Redesigning a minibinder against a copper-binding protein

The starting design was a helical minibinder of 93 residues, set against a copper-binding protein, or possibly one domain of it. All complexes described here were modelled by computer, and the binding outcomes are predictions drawn from those models, not measurements.

Target sequence: MINTIQAHVIGASRYSMDNGVKGAKVTIMQPSAQDNENQLGNQVSTMSAPYEILDQLHAFAPHMPCPLELDIEFRASGGKATMHVLAARKPSATGGQQQPASNGDKK

Starting binder: SLFRAYVVRTEERFIARIDRELGEKGDPNYESLRSHVLEVMKQLKDAANSPDWKGKKGKILKTIDKLRSIIQLFAINAERNYRERQARRGGNN

Modelled complex:
């Protein structure tokens, strides 16, 4: 099941091992739960991703940490809870309405 | 055992939060998150009920912490999505 969320992406890294195994990791931050007296500020989480995710993140690197829209897969397997980032992109514009075509009064 | 009771109570708290913070807001991730959390918690309850649960306690608690972080992430998103929908509807109705 693929879910789309927005998260503040801090950074990412990728690896390529001699046996051909490739992958990436995407690091996000999120606010601590207000009711968790043992946490302050933001917490950092790392998610797995395909090696190629850095190609999608490259343009955003100078602006990190920044909000991005992520497609993720949450997997519940073998008593584990894991998240995998499948895609990343610029967040959708608020409201979503295209600005009306300019009626620019020609002078 | 008290540990098993803790795991059962933790599931109840997680589902109540998901129902309140996603379900009541009509968030599109509600069914998926709820189903996956229940699936993981079922396996954790089984592990907590096994004879060797003491050897598994650390992993069970670690998975509970991961679920709490995941639920928090989805709840933040559900609130954002809900507020954006309300802002649009407030302009028309």
């Amino acid at each position: 099941m693929i879910n789309t969320i927005q998260a503040h992406v801090i950074g990412a890294s990728r690896y390529s091992m001699d046996n051909g195994v490739k992958g990436a990791k995407v690091t996000i931050m999120q606010p601590s739960a207000q009711d968790n007296e043992n946490q302050l500020g933001n917490q950092v989480s790392t998610m797995s991703a395909p090696y190629e995710i850095l190609d999608q993140l490259h343009a955003f690197a100078p602006h990190m940490p920044c909000p991005l829209e992520l497609d993720i897969e949450f997997r519940a397997s073998g008593g584990k809870a894991t998240m995998h980032v499948l895609a990343a992109r610029k967040p959708s514009a608020t409201g979503g309405q295209q600005q009306p075509a300019s009626n620019g009064d020609k002078k | 055992s008290l540990f098993r009771a803790y795991v059962v109570r933790t599931e109840e708290r997680f589902i109540a939060r998901i129902d309140r913070e996603l379900g009541e807001k009509g968030d599109p991730n509600y069914e998926s998150l709820r189903s996956h959390v229940l699936e993981v918690m079922k396996q954790l309850k089984d592990a907590a009920n096994s004879p060797d649960w003491k050897g598994k306690k650390g992993k069970i608690l670690k998975t509970i912490d991961k679920l709490r972080s995941i639920i928090q992430l989805f709840a933040i998103n559900a609130e954002r999505n809900y507020r954006e929908r309300q802002a649009r509807r407030g302009g028309n109705n």

The binder rested its second and third helices on the target's strands and neighbouring loops. From helix 2, L33 and H36 lay against the target's F74, while E39, V40 and Q43 followed the target from A76 to G79. From helix 3, I70, L73 and the binder's own F74 covered a hydrophobic patch that included target residues I5, I28, I72, F74 and M83. The binder's Q43, T63, Q72 and N77 made hydrogen bonds to the target's backbone. Each round made replacements in the best design so far, called the template, and was compared with it.

Round 1 replaced I with L at position 15 and L with V at position 33, and the variant was a better predicted binder. Position 15, in helix 1, had no lasting contact with the target in either form. The smaller V33 still rested on the target's F74, which now also met the binder's F74, while binder R88 left target G95. Valine may have made room for the two rings to meet, though its effect was not isolated. This variant became the template.

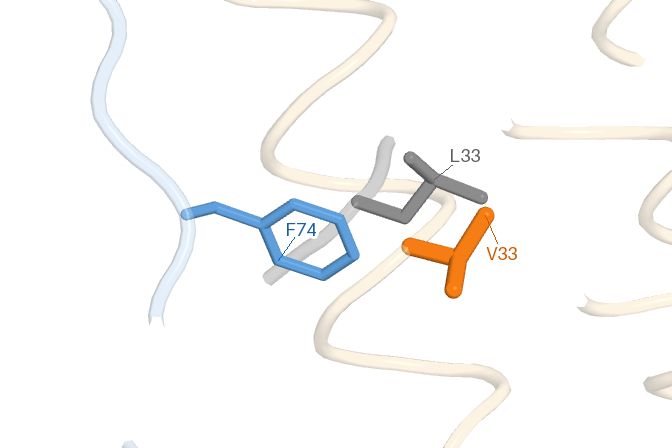
L to V at position 33 beside the target's F74, with the old side chain gray, the new one orange and target residues blue. These views use one predicted model apiece and draw its polar contacts as dashes; the text counts only contacts that most of the models share.

Round 2 tried L to I at position 44, K to P at position 66 and N to Q at position 77. Predicted affinity was much lower. Q77 kept the hydrogen bond to the backbone of target Q6, but I44 lost a faint contact with target G79, and P66 only grazed target A81, where lysine had packed. Proline lacks the amide hydrogen that a helix needs, so it may have distorted helix 3. That would fit the loss of the nearby backbone hydrogen bond from binder S69 to target Q30.

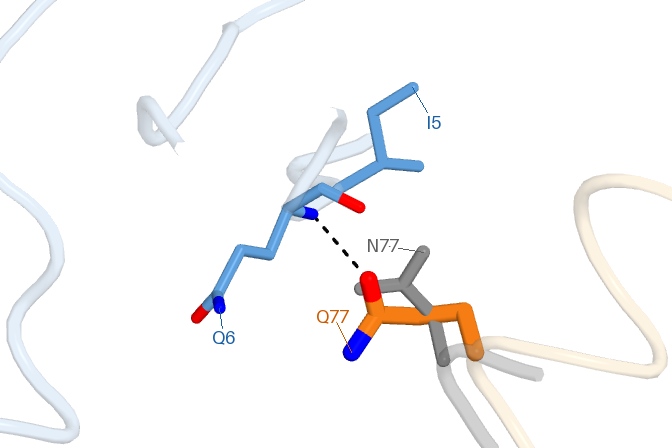
N to Q at position 77, with target residues I5 and Q6.

In round 3, K to Y at position 66 and F to K at position 74 made a far poorer predicted binder. The model could not place it reliably, so its contacts were unknown. In the template, K66 had leaned on target A81 and the binder's F74 on target N3, I5 and F74. Burying a charge in that largely hydrophobic site was the likelier problem.

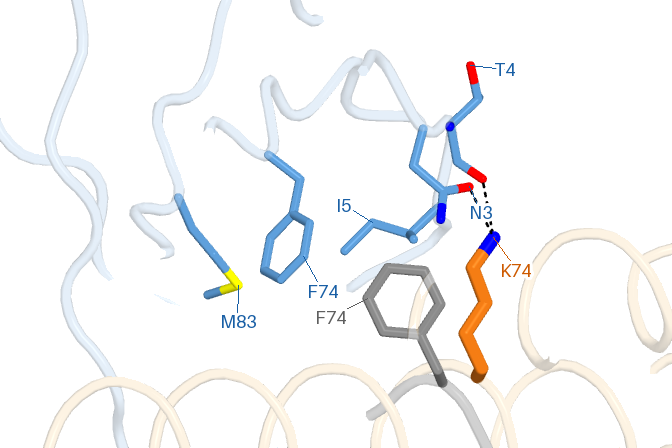
F to K at position 74, with target residues N3, T4, I5, F74 and M83.

With L to E at position 44 and R to Y at position 80, the round 4 variant underperformed badly in silico. E44 no longer reached target G79, and Y80 lay against target A93, whereas arginine had rested on Q6. Binder T63 also lost its hydrogen bond to the backbone of target G79, suggesting a looser hold on that loop.

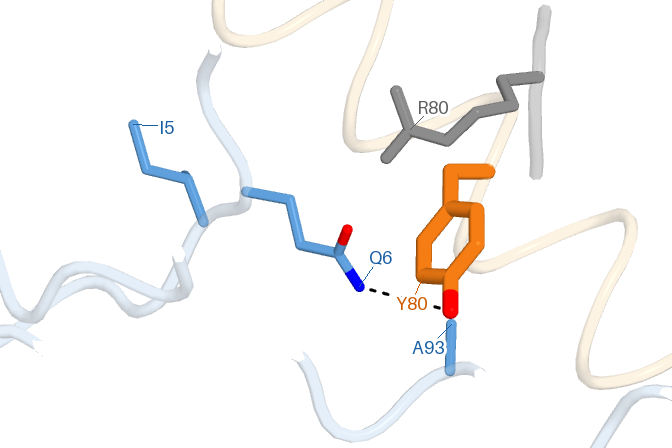
R to Y at position 80, with target residues I5, Q6 and A93.

Round 5 paired L to F at position 67 with N to L at position 77, and the modelled interface deteriorated sharply. No dependable binding position emerged. L67 had fitted against the target's small A81, where a ring might have been crowded. N77 had hydrogen-bonded to the backbone of target Q6, which a leucine side chain cannot do. Either could have contributed.

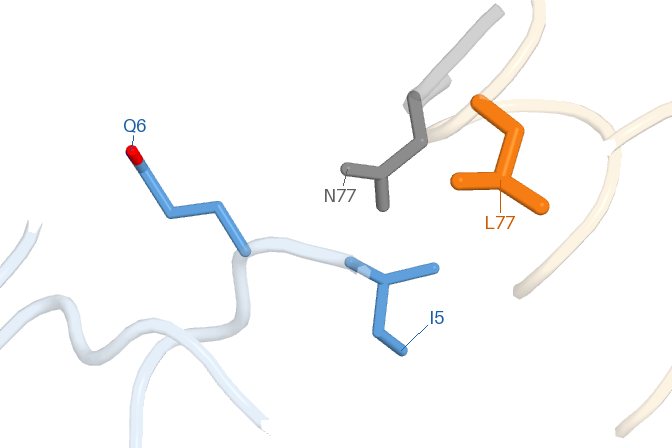
N to L at position 77, with the variant laid onto the template's pose near target residues I5 and Q6.

Round 6 introduced E to D at position 39, S to N at position 69 and L to F at position 73. The variant was predicted to bind far more weakly. The shorter D39 hardly reached target A76, and N69 lacked the backbone hydrogen bond to target Q30. F73 kept leucine's partners on the target, I5, I28 and M83, and added A7 and Q30. Its wider reach did not rescue the design, perhaps because the ring pushed its neighbours off the surface.

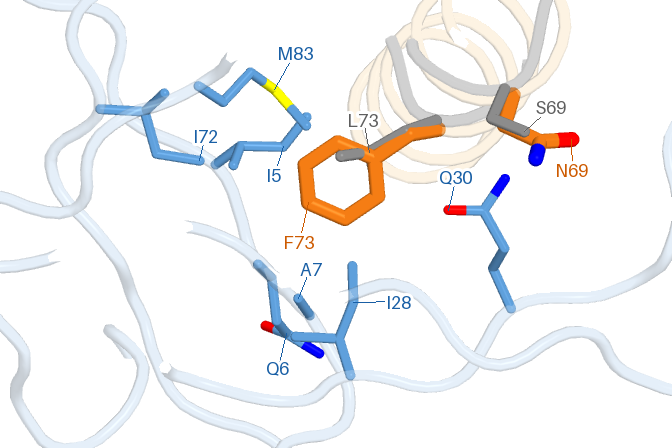
L to F at position 73 and S to N at position 69, with target residues including I5, I28, Q30 and M83.

Round 7 changed L to A at position 73 and F to Y at position 74, giving a poorer predicted binder. Alanine only brushed the target patch that leucine had filled. Y74 gained a hydrogen bond to target N3 but left I5, and binder V33 and E39 lost their packing on target F74 and A76. New polar contacts, including a salt bridge from binder R20 to target D35, apparently did not repay the lost hydrophobic packing.

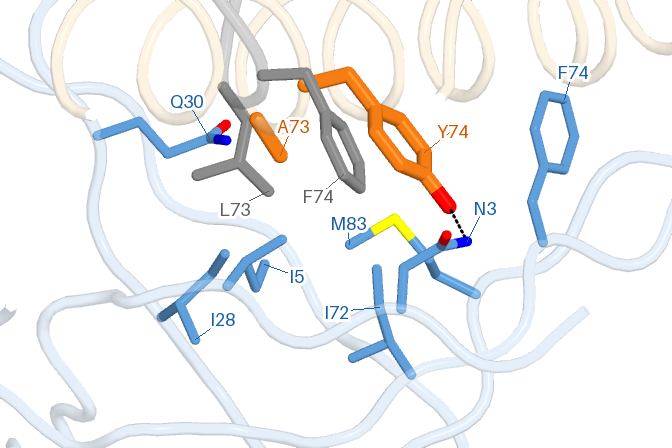
F to Y at position 74 and L to A at position 73, with target residues including N3, I5, F74 and M83.

In round 8, I to L at position 70 and N to D at position 77 left predicted affinity about the same. L70 gave up target A81 but stayed on F74 and M83. D77, shaped much like asparagine, kept both the packing on target I5 and the hydrogen bond to the Q6 backbone. The pair seemed tolerated, but was not carried forward.

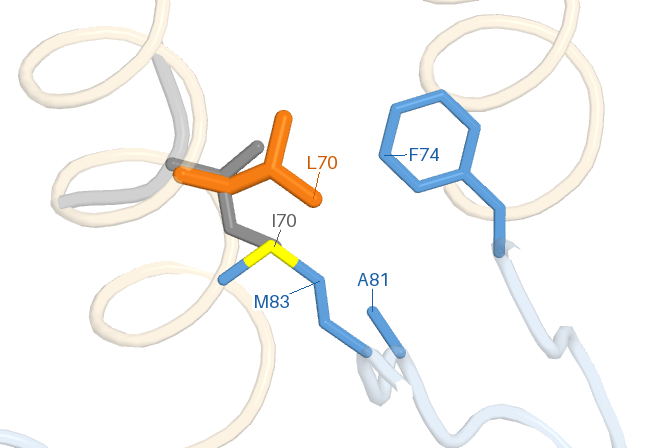
I to L at position 70, with target residues F74, A81 and M83.

Round 9 combined V to I at position 33, N to H at position 77 and R to P at position 88, and it underperformed by a wide margin in silico. I33 left the target's F74 and just skimmed N3, and the binder's F74 also parted from the target's F74. H77 preserved the hydrogen bond to target Q6, while P88 shed only faint contacts with the target's tail. The weaker packing around the target's ring was a plausible cause.

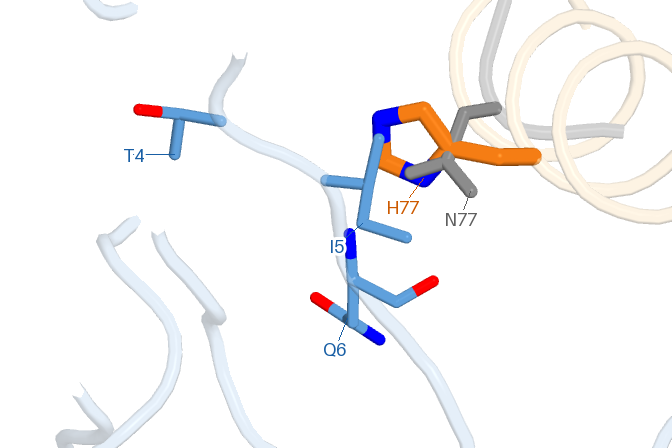
N to H at position 77, with target residues T4, I5 and Q6.

Round 10 brought H to Y at position 36 and S to L at position 69, and the modelled interface improved. Y36 kept histidine's contacts with target F74, A76 and A81 and added hydrogen bonds to the backbones of R75 and T82. Tyrosine suits such a site because its ring can pack while its hydroxyl reaches exposed backbone. L69 retained the backbone hydrogen bond to target Q30 and now packed against Q30, S32 and Q43. Binder R68 gained a salt bridge to target D35, and binder Q72 a hydrogen bond to target S32, although L73 drew away from target I28 and M83. Both replacements entered the template and shared the credit.

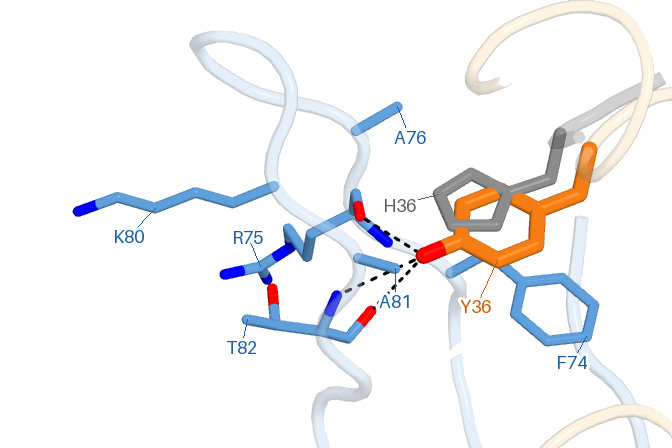
H to Y at position 36, with target residues including F74, R75, A76, A81 and T82.

Round 11 tested L to I at position 69, L to N at position 73 and F to L at position 74. Predicted affinity fell steeply, and the model found no convincing way to seat the binder. L69 had covered target Q30, and both L73 and the binder's F74 had touched target I5. A polar residue and the loss of a ring probably stripped too much from this hydrophobic centre.

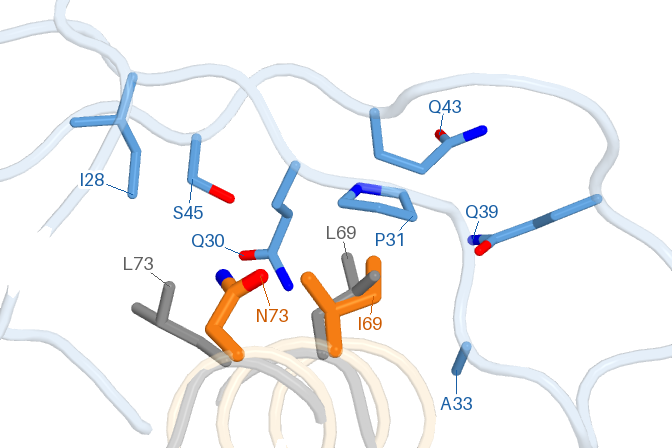
L to I at position 69 and L to N at position 73, with the variant laid onto the template's pose near target residues including I28, Q30 and Q43.

In round 12, E to Y at position 39 and K to R at position 66 performed about as well as the template in silico. Y39 packed on target A76 as glutamate had. R66 lost lysine's packing and backbone hydrogen bond at target A81 and sat near the like charge of target K80, while binder Q43 let go of target G79. The contacts did not explain why these losses cost so little. The template was kept.

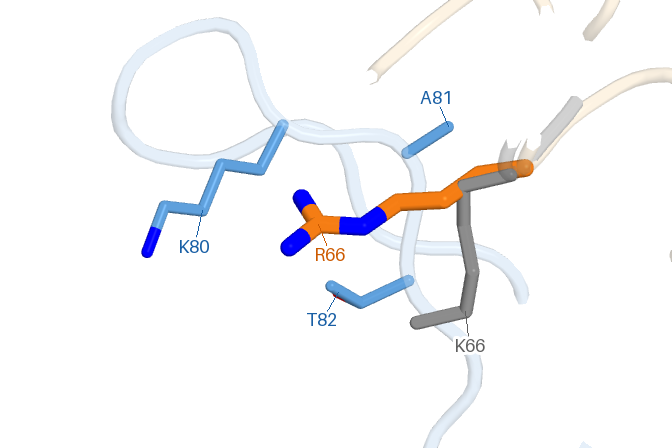
K to R at position 66, with target residues K80, A81 and T82.

Round 13 made three replacements: Y to M at position 36, L to N at position 73 and R to M at position 80. The result was a much poorer predicted binder, with no trustworthy placement. Methionine could not supply Y36's side-chain hydrogen bonding, asparagine was a polar partner for target I5, and the arginine that had rested on target Q6 was gone. The blame could not be divided among them.

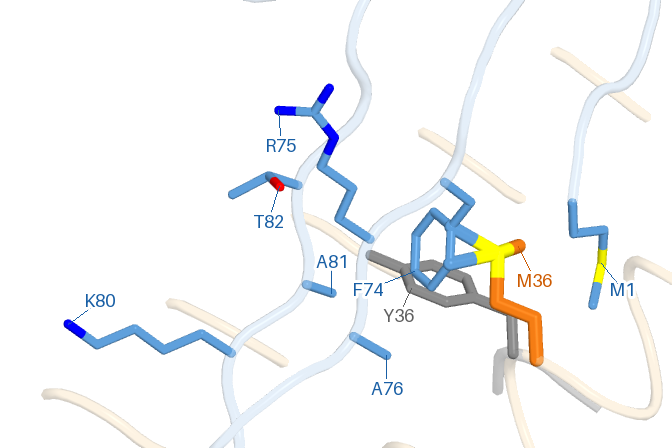
Y to M at position 36, with target residues including F74, R75, A76 and T82.

After S to A at position 32 and R to K at position 68, the round 14 variant was predicted to bind more weakly. A32 still touched target M1 but had no hydroxyl to bond with target N3. K68 exchanged arginine's salt bridge to target D35 for a hydrogen bond to that residue's backbone. Even these conservative replacements removed polar contacts that probably helped.

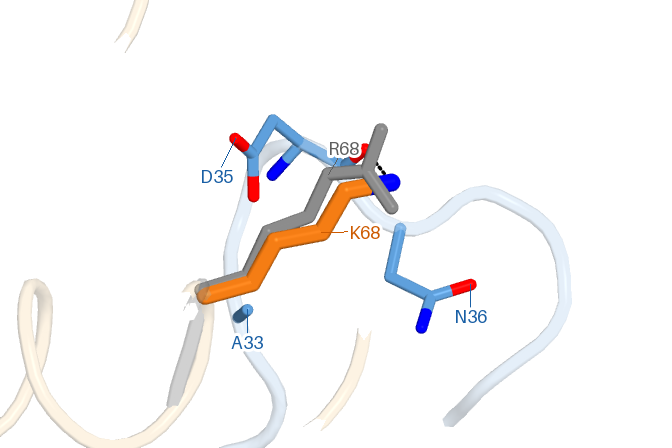
R to K at position 68, with target residues A33, D35 and N36.

Round 15 made V to L at position 33, G to K at position 58 and K to D at position 66, and it outperformed the template in silico. L33 packed on the target's F74 as valine had, so valine was evidently not essential. Position 58 stayed clear of the target, and D66 lost lysine's hydrogen bond and most of its contact with target A81. Binder K59, however, gained a hydrogen bond to the backbone of target G78. Replacing glycine may have steadied helix 3, and aspartate may have suited the nearby target K80, but the contacts explained little. All three replacements were carried forward.

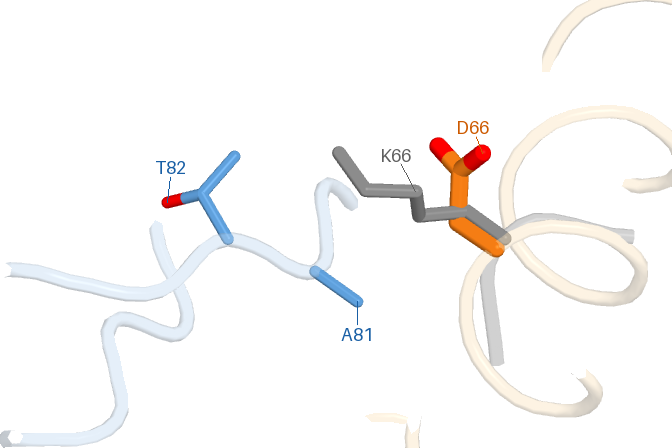
K to D at position 66, with target residues A81 and T82.

Round 16 applied D to K at position 66, L to S at position 69 and G to R at position 90, and predicted affinity was lower. K66 regained its packing on target A81, and position 90 remained away from the target. S69 kept the backbone hydrogen bond to target Q30 but lost leucine's packing. The contacts from binder R68 to target D35 and binder Q72 to target S32, which had arrived in round 10, also disappeared. This pointed to L69 as a support for that side of the interface, without isolating it.

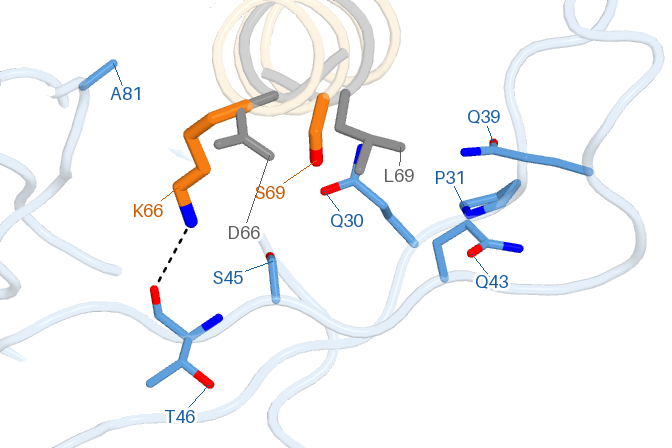
L to S at position 69 and D to K at position 66, with target residues including Q30, Q43 and A81.

The best design overall came from round 15. It was a far better predicted binder than the start, and its interface was modelled with confidence. It carried L15, Y36, K58, D66 and L69, with position 33 back at its original leucine.

Final binder: SLFRAYVVRTEERFLARIDRELGEKGDPNYESLRSYVLEVMKQLKDAANSPDWKGKKKKILKTIDDLRLIIQLFAINAERNYRERQARRGGNN

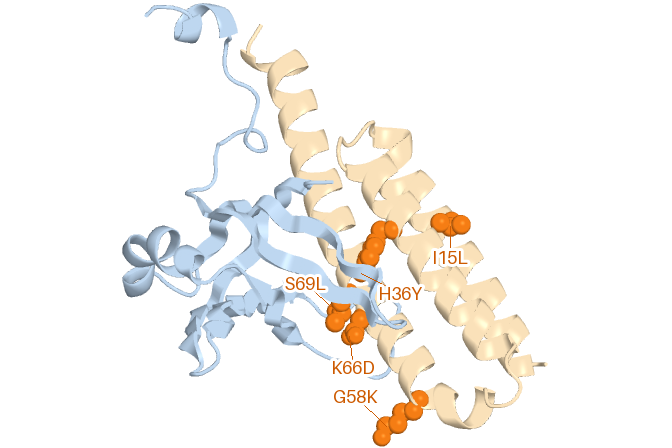
The whole final complex, with the target pale blue, the binder pale orange and the side chains that differ from the start as orange spheres.

For this target, the predictions favored a hydrophobic centre over its I5, F74 and M83, supplied by leucine or valine at binder position 33, isoleucine or leucine at 70, leucine at 73 and phenylalanine at 74. On either side they favored binder Y36, packing and bonding along the target strand from F74 to A76, and binder L69 against target Q30. Around the rim they favored polar binder residues: S32 for target N3, R68 for target D35, asparagine or aspartate at 77 for the backbone of target Q6, and Q43, K59 and T63 for the backbone of the loop around target G79. Binder positions 39 and 66 accepted some variety.

Because replacements came in groups, the warnings were less certain. The predictions disfavored designs that altered binder positions 73 or 74, especially to polar or charged residues, put proline in helix 3, or gave up L44 or R80. Extra contacts did not help when established packing and hydrogen bonds were lost alongside them.